# Fitting a nanobody to an NTF2 fold immunity protein

How does a binder grip a surface that is partly charged and partly oily? This site on an NTF2 fold immunity protein from Epilithonimonas mixes acidic and hydrophobic helix residues with basic side chains and neighboring loops. Covering hydrophobic groups pays, but burying a polar group without a partner is costly.

Target sequence: MNNETFSEQGSNYPPKPINEAKNAVDIAEDILFNTYGEKNIKRQRPYNLVFQDSYWIINGTKKKAEIGGVFLIILNSKNGKIIKITHGE

Starting nanobody: EVQLVESGGGVVQPGGSLRLSCAASGSITSNYAMAWYRQAPGKQRELVALISSLGYPYSADSVKGRFTISRVNAKDTVYLQMNSLRPEDTALYYCYMRRRPGDDSSNYWGQGTLVTVSS

Folding the sequences together gives this model.
């Protein structure tokens, strides 16, 4: 999972930069719902979101009583590539 | 309602190539993500590739460097280019679409197209 490779092609190569938090969240959710399950990811809302050094860093949250870990995804804002994607236990 | 129709499956030798197509029919007026999943006999269904609602393509580690998802000319069609095919790629391949109207979601599955890689 951590070594996911971008295949860059399609109508908008290279992909446009991700300049807005809403777009970063939409892209992250498209990936995360298909990787870890939609209901599992939605229950980790609201997400923590940080933009730093051209990266979008997005974490799930949970209440202390909830079982299981949370996701982390880091996207390169310039090209949309996944730098890191994990889900805790 | 949206219907997904896959095509391009078949029998191919190891090292060969196939291109799968998935056409979406119906009215599509919102952002959507599309993906390819596969399921081999006795295995769980797994994500193979995804193109996000904003057009960013991603491939799973298991097919890294060999499979490429694309969407051309803003069509309601996505492709999966499958190169350097291996026997372990043998599976039923499903097209999947997820629409994102606000916080609601609608998802659709195709019926699948069979890919067999054998000598």
């Amino acid at each position: 999972m951590n070594n996911e490779t971008f295949s860059e092609q399609g109508s908008n190569y290279p992909p446009k930069p991700i300049n807005e938090a809403k777009n970063a969240v939409d892209i992250a959710e498209d990936i995360l719902f298909n990787t870890y399950g939609e209901k599992n990811i939605k229950r980790q809302r609201p997400y923590n979101l940080v933009f730093q050094d051209s990266y979008w860093i997005i974490n799930g949250t949970k209440k202390k009583a909830e079982i299981g870990g949370v996701f982390l995804i880091i996207l390169n804002s310039k090209n949309g590539k996944i730098i890191k994607i994990t889900h805790g236990e | 309602e949206v219907q997904l129709v896959e095509s391009g499956g078949g029998v191919v030798q190891p090292g060969g190539s196939l291109r799968l197509s998935c056409a979406a029919s119906g009215s599509i007026t919102s952002n959507y993500a599309m993906a390819w999943y596969r399921q081999a006999p006795g295995k769980q269904r797994e994500l193979v590739a995804l193109i996000s609602s904003l057009g960013y393509p991603y491939s799973a580690d298991s097919v890294k460097g060999r499979f490429t998802i694309s969407r051309v000319n803003a069509k309601d069609t996505v492709y999966l280019q499958m190169n350097s095919l291996r026997p372990e790629d043998t599976a039923l391949y499903y097209c999947y679409m997820r629409r994102r109207p606000g916080d609601d979601s609608s998802n659709y599955w195709g019926q699948g197209t069979l890919v067999t890689v054998s000598s």

Every structure and every effect on binding here is computed, not measured. Numbering runs sequentially along each chain, rather than by an antibody scheme. Mutations are always in the binder, and each trial is compared with the template, the best design so far.

## A33→M/N107→H

A colleague thinks A33→M/N107→H binds more poorly than the starting design. Is that true?

Prediction: No, it binds more strongly, and becomes the template.

In CDR1, M33 rests against target D30 as alanine did. In CDR3, N107 only grazes target E38, whereas H107 hydrogen-bonds to it. The binder shifts, moving its L50 from target D30 to I31 and bringing its Y58 against target G80. The new bond and the altered packing may both contribute.

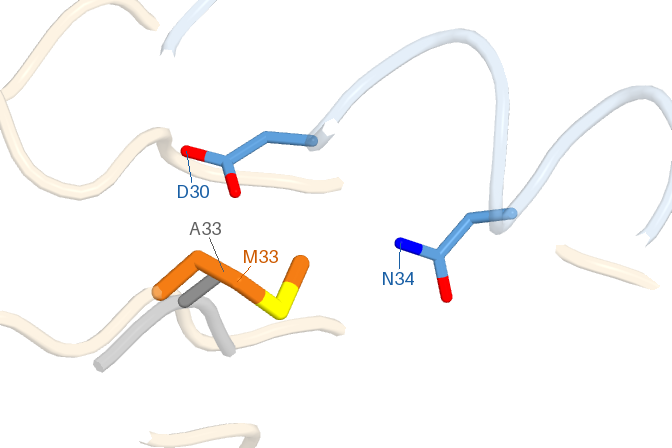
A33→M near target D30 and N34, with the old side chain gray, the new one orange and target residues blue. Dashes in these pictures mark polar contacts in a single prediction; some don't hold up in repeat predictions, and the text doesn't count them.

## S53→N/Y96→H

Does S53→N/Y96→H help or hurt?

Prediction: It hurts.

S53 in CDR2 hydrogen-bonds to target D30 through both backbone and hydroxyl, while N53 holds no lasting contact in the shifted pose. H96 in CDR3 loses the tyrosine's faint touch on target N34. The lost bonds to D30 seem the likelier cost.

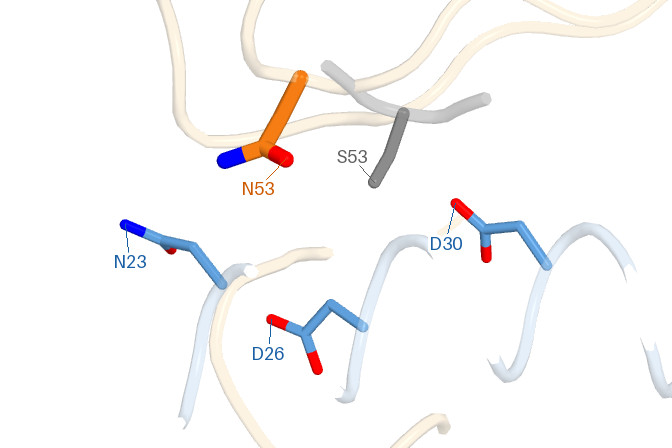
S53→N with target N23, D26 and D30.

## M33→S/L54→S

Is binding preserved, improved or reduced following M33→S/L54→S?

Prediction: Greatly reduced.

S33 still meets target D30. In CDR2, L54 lies against target N23 and I27, but S54 reaches only I27. The binder moves, and its Y58 leaves target I27 and G80. Two small polar side chains probably cover this surface too thinly.

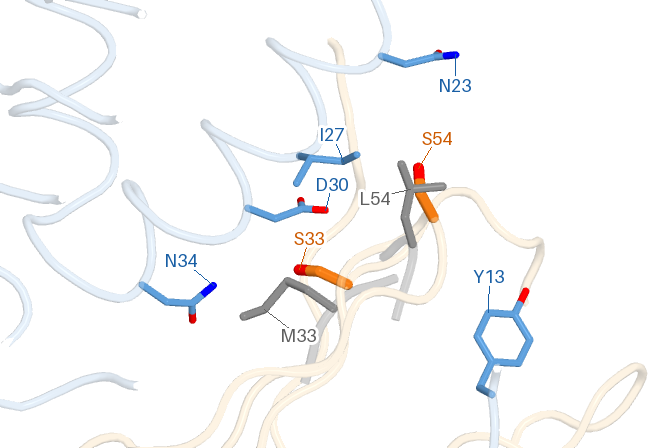
M33→S/L54→S with target Y13, N23, I27, D30 and N34.

## S52→F/Y56→V

How is binding affected by S52→F/Y56→V?

Prediction: Very negatively.

The variant has no reliable placement, so only the old contacts can guide us. S52 sits against target D30, where a phenyl ring may not fit. Y56, also in CDR2, spans target I18, I27, N79 and G80 and hydrogen-bonds to the K16 backbone. Valine has neither that reach nor a hydroxyl.

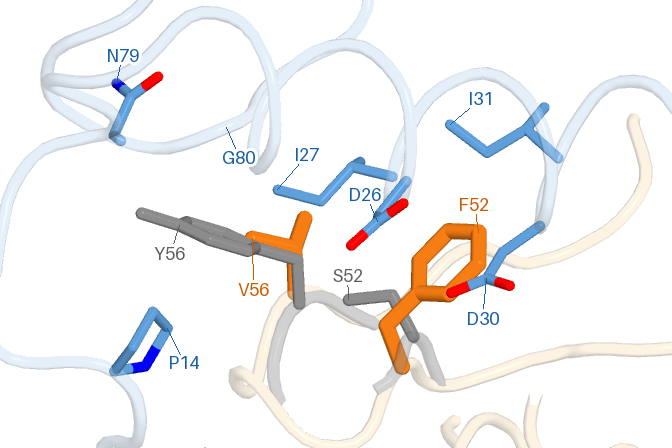
S52→F/Y56→V laid onto the template's pose, with target residues including I27, D30, N79 and G80.

## L54→F/R100→K

Does L54→F/R100→K weaken or strengthen the association?

Prediction: It does neither, and the template stays.

F54 covers target N23 and I27 just as leucine does. In CDR3, K100 keeps the arginine's bond to the target D26 backbone, and forms salt bridges with D26 and D30 instead of E29 and D30. Although the pose shifts and binder S53 loses its side-chain bond to D30, conserving hydrophobic bulk and positive charge appears sufficient.

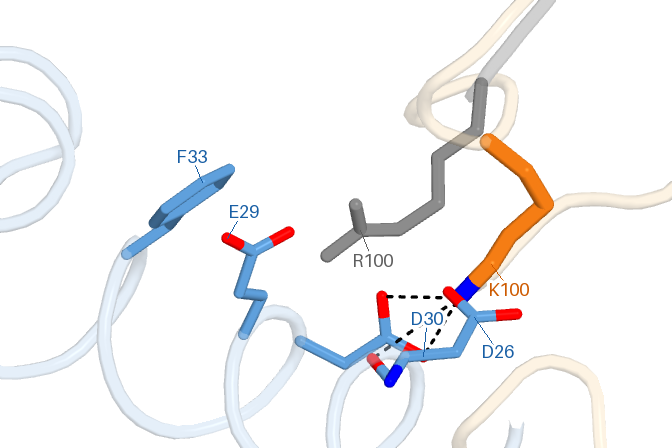
R100→K with target D26, E29, D30 and F33.

## Y58→F/R98→E

Is my colleague right that Y58→F/R98→E binds more poorly than the template?

Prediction: Yes, far more poorly.

No dependable pose emerges. Y58 in CDR2 covers target I27, I31, G80 and I82, and phenylalanine lacks the hydroxyl that bonds to the G80 backbone. R98 in CDR3 lies on target F33 and pairs with E38, which glutamate would be expected to repel. Either change could be responsible.

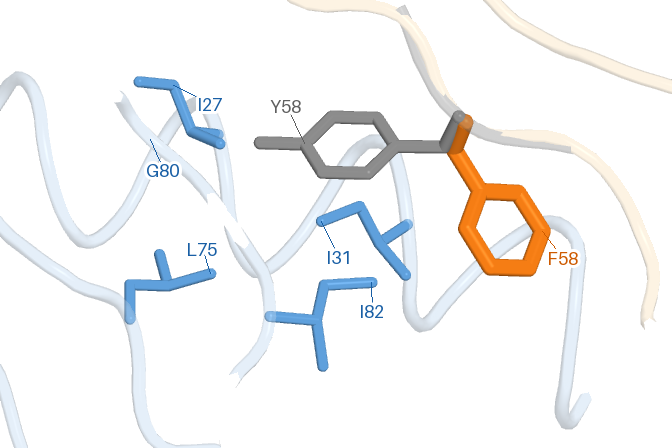
Y58→F laid onto the template's pose, with target I27, I31, L75, G80 and I82.

## Y58→D/S105→F

Does Y58→D/S105→F help or hurt?

Prediction: It hurts badly.

This variant cannot be placed with confidence. Aspartate would put a short, charged group where Y58 covers the target's isoleucines, a poor chemical match. S105 in CDR3 only brushes target E38, though a bulky ring there could add trouble of its own.

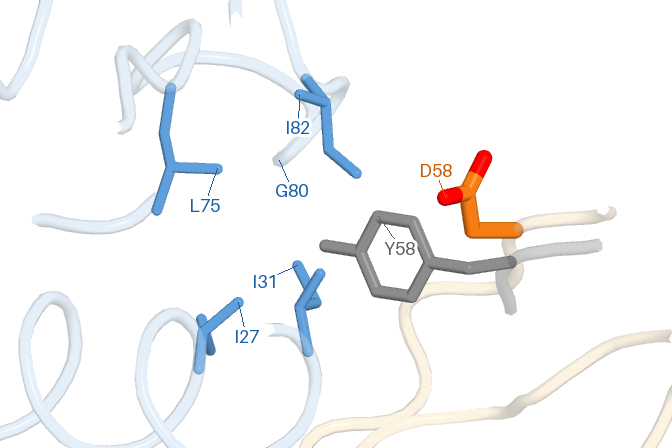
Y58→D with target I27, I31, L75, G80 and I82.

## M33→L/R99→E

Does M33→L/R99→E preserve, improve or reduce binding?

Prediction: It reduces binding.

L33 keeps the contact with target D30, and CDR3 position 99 has no stable partner before or after. Binder Y58 loses target G80, while binder R98 and D103 gain hydrogen bonds to target N34 and K42, respectively. These mixed changes leave the result unexplained, though added negative charge may suit the acidic helix poorly.

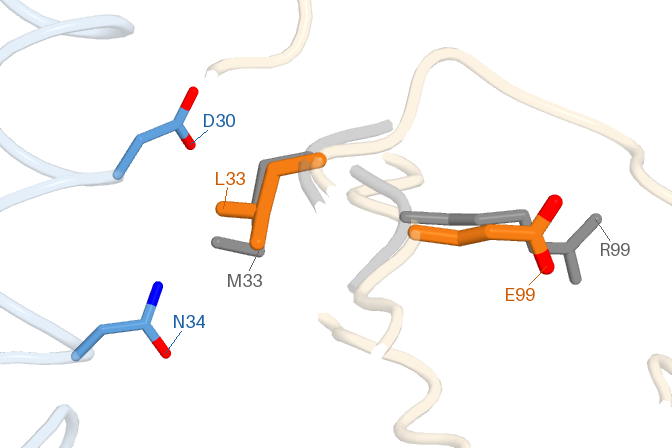
M33→L/R99→E with target D30 and N34.

## S52→N/R98→F

What does S52→N/R98→F do to binding?

Prediction: It harms it severely.

The complex has no trustworthy pose. Asparagine needs more room than S52 does beside target D30. Phenylalanine at 98 might still lie on target F33, but cannot replace the salt bridge to E38. Both positions have now changed twice with heavy losses, though never alone.

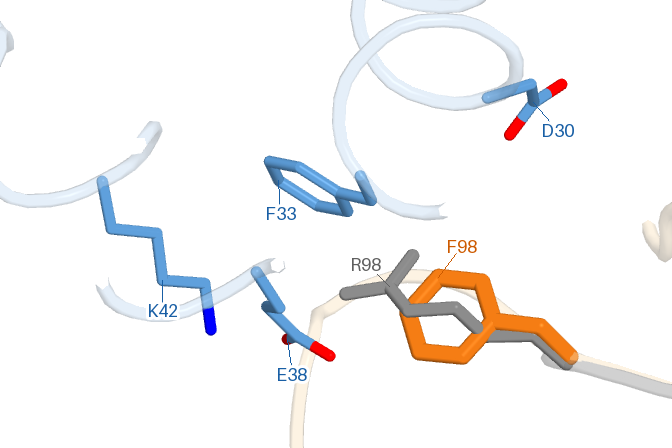
R98→F laid onto the template's pose, with target D30, F33, E38 and K42.

## P57→L/Y58→I

Does P57→L/Y58→I strengthen or weaken the association?

Prediction: It weakens it greatly.

Again the binder finds no convincing position. P57 has no regular target contact, but its rigidity may shape CDR2. Isoleucine at 58 is hydrophobic, yet lacks the ring and the hydroxyl that reaches target G80. The variants at 58 are all consistent with a need for the whole tyrosine.

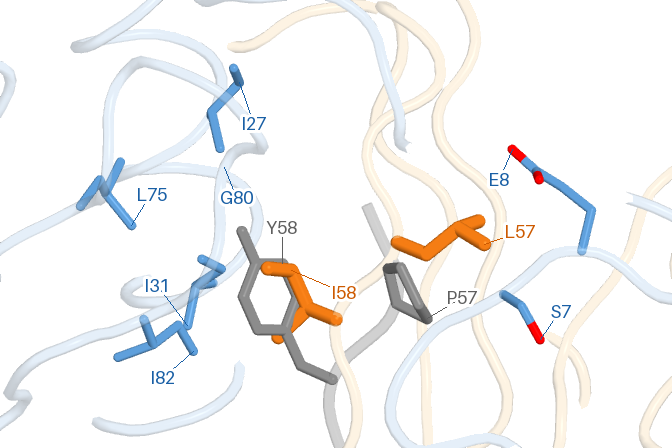
P57→L/Y58→I with target residues including I27, I31, G80 and I82.

## S52→G/L54→R

My colleague expects S52→G/L54→R to bind more poorly than the template. Would you agree?

Prediction: Yes, and by a wide margin.

R54 keeps contact with target I27, hydrogen-bonds to N23 and forms a salt bridge with D26, but approaches the like-charged K22. G52 hardly reaches target D30. As the pose shifts, binder M33, L50 and Y58 lose target D30, I31 and I27, respectively. The new polar contacts apparently cannot repay the lost packing.

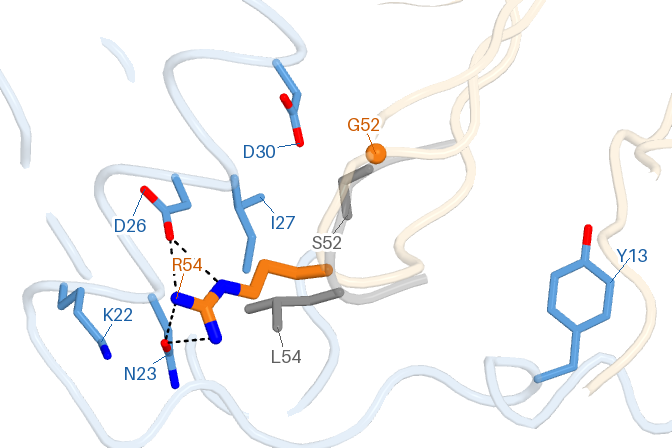
S52→G/L54→R with target residues including K22, N23, D26, I27 and D30.

## Y56→F/R100→S

Does Y56→F/R100→S help or hurt?

Prediction: Neither, so the template is retained.

F56 gives up the bond to the target K16 backbone, but keeps the ring's packing and adds target P15. S100 replaces the arginine's salt bridges and backbone bond with a hydrogen bond to target D30. The pose shifts, and binder G102 bonds to target K42 through backbone. Neither the hydroxyl at 56 nor the charge at 100 seems essential here.

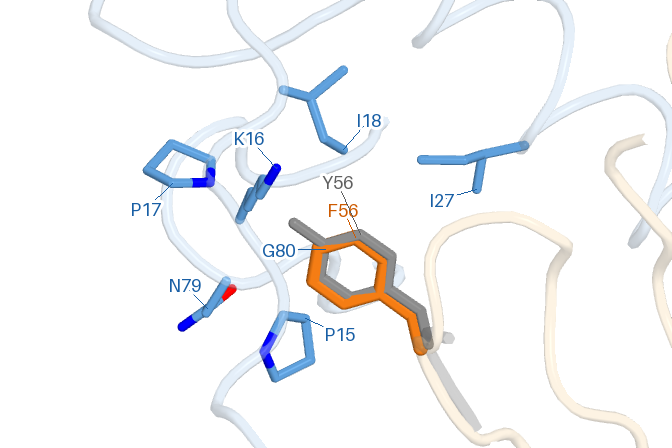
Y56→F with target residues including P15, K16, I18, I27 and G80.

## L50→G/L54→I

Is binding preserved, improved or reduced after L50→G/L54→I?

Prediction: Sharply reduced.

G50 in CDR2 abandons the leucine's contact with target I31. I54 keeps target I27 but leaves N23 for K16 and I18, bonding backbone to backbone with K16. Binder Y56 and Y58 find new partners, yet S52 and S53 lose their hold on target D30. CDR2 seems to slide into a poorer fit.

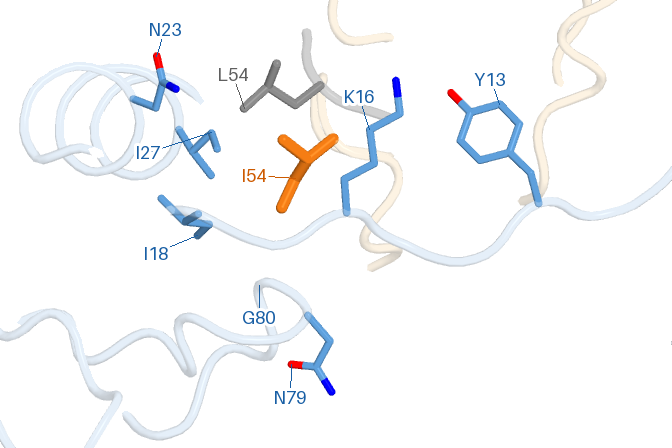
L54→I with target residues including K16, I18, N23 and I27.

## P101→Y/S106→L

How does P101→Y/S106→L affect binding?

Prediction: Positively, and this variant becomes the template.

Neither CDR3 position keeps in contact with the target, before or after. Nearby, binder R98 switches its salt bridge from target E38 to D30 and no longer sits near the like-charged K42. Binder D103 gains a backbone hydrogen bond to K42, although R100 approaches target R45. The benefit is probably indirect, through the loop's shape.

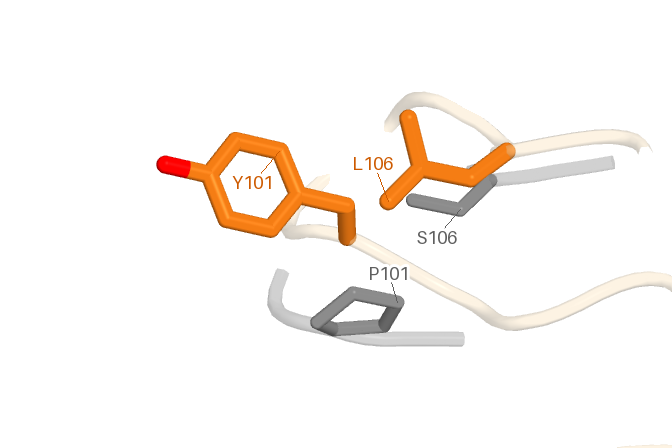
P101→Y/S106→L, with no target residue close enough to be drawn.

## S53→D/Y96→R

Does S53→D/Y96→R weaken or strengthen binding?

Prediction: It weakens it considerably.

D53 exchanges the serine's hydrogen bonds to target D30 for a position beside two like charges, D26 and D30. In the shifted pose, R96 hydrogen-bonds to target N34, which tyrosine only skims, and binder D104 pairs with target K42. Repulsion and lost bonds at 53 plausibly outweigh these gains.

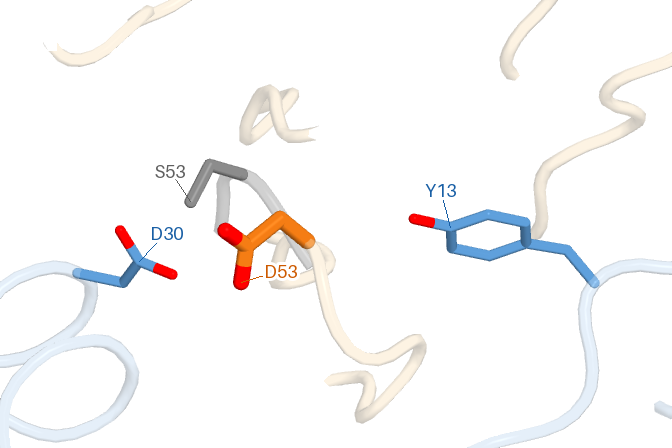
S53→D with target Y13 and D30.

## S52→R/Y56→R

Does S52→R/Y56→R bind more poorly than the template, as my colleague suspects?

Prediction: Yes, much more poorly.

No credible pose is found. Arginine might seem a natural partner for target D30, but the space S52 occupies is probably too tight. R56 also replaces an aromatic ring with a charge beside target I18 and I27.

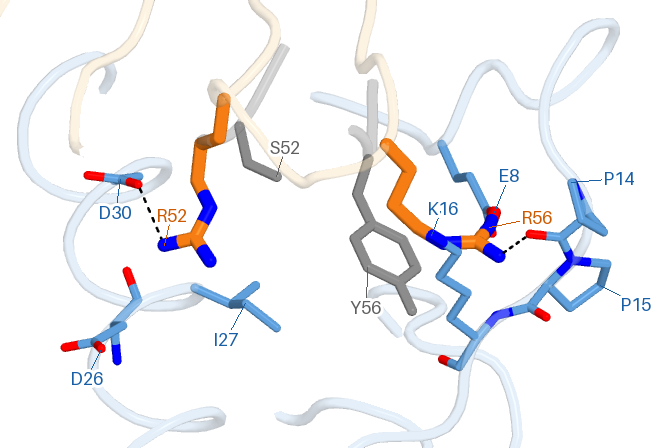
S52→R/Y56→R with target residues including K16, D26, I27 and D30.

## Y56→H/P57→H

Does Y56→H/P57→H help or hurt?

Prediction: It hurts.

The pose shifts. H56 still bonds to the target K16 backbone and lies against K16, I27 and G80, but loses I18 and N79. H57 gains only a glancing contact with target S7. The smaller, more polar ring probably covers this patch less well, and losing the proline may also matter.

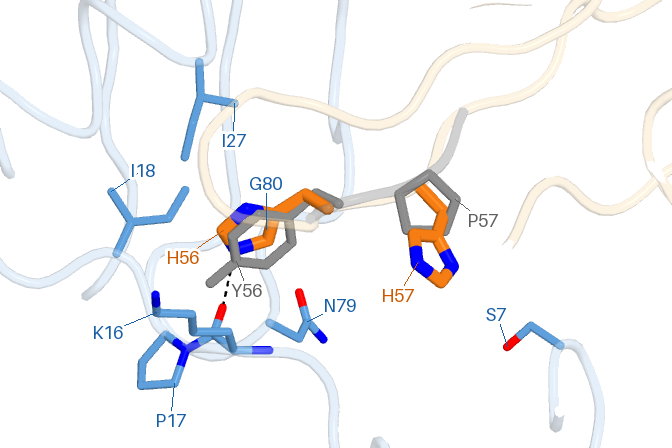
Y56→H/P57→H with target residues including S7, K16, I18, I27 and N79.

## M33→K/Y56→F

Following M33→K/Y56→F, is binding preserved, improved or reduced?

Prediction: Strongly reduced.

K33 stays against target D30 and adds hydrogen bonds to its backbone and to N34. F56 again trades the target K16 bond for packing on P15. Since Y56→F is tolerated alongside R100→S in the earlier template, suspicion falls on lysine. The contacts do not explain the loss, but partly burying its charge could.

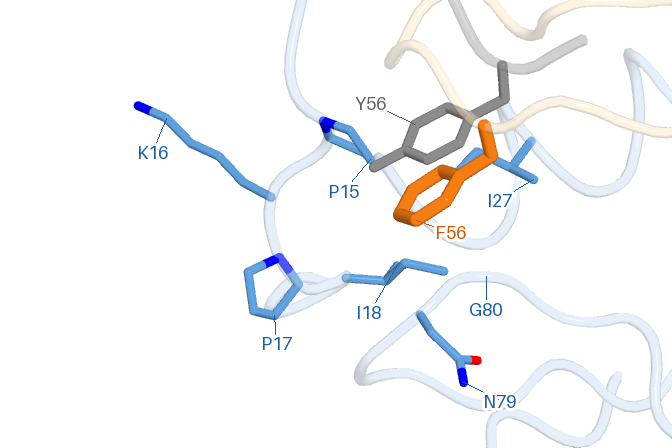
Y56→F with target residues including P15, K16, I18, I27 and G80.

## What does this target want from a binder?

The best design carries A33→M/P101→Y/S106→L/N107→H. It is predicted to bind far better than the start, with moderate confidence in the modelled interface.

Final sequence: EVQLVESGGGVVQPGGSLRLSCAASGSITSNYMMAWYRQAPGKQRELVALISSLGYPYSADSVKGRFTISRVNAKDTVYLQMNSLRPEDTALYYCYMRRRYGDDSLHYWGQGTLVTVSS

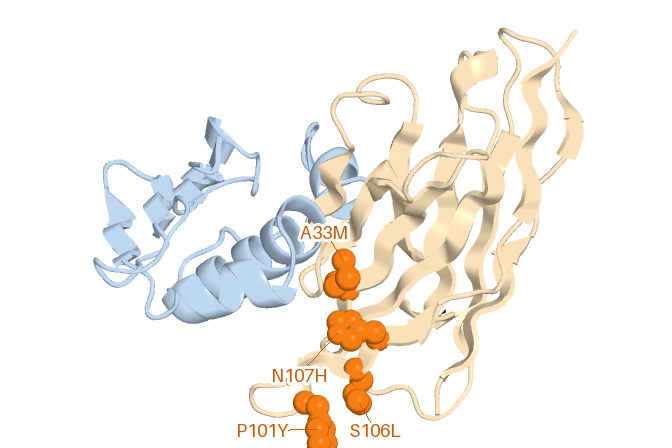
The final complex, with the target pale blue, the binder pale orange and side chains that differ from the start as orange spheres.

Because the mutations come in pairs, individual preferences remain inferences. The predictions favor a CDR2 that covers the hydrophobic patch around target I18, I27, I31 and I82. That means leucine at binder position 50, leucine or phenylalanine at 54, a large aromatic ring at 56, and tyrosine at 58 bonding to the target G80 backbone, with P57 kept between the rings.

Around target D30, they favor small serines at binder positions 52 and 53 and methionine at 33. Framework Y37 and L47, never varied, meet target N34. In CDR3, R98 pairs with target D30 and H107 bonds to target E38, while position 100 appears tolerant. Y101 and L106 are favored together despite making no lasting target contact.

The predictions argue against resizing 52, placing acids at 53 or 98, and introducing charges at 33, 54, 56 or 58. Extra hydrogen bonds and salt bridges do not appear to compensate when CDR2 loses its fit.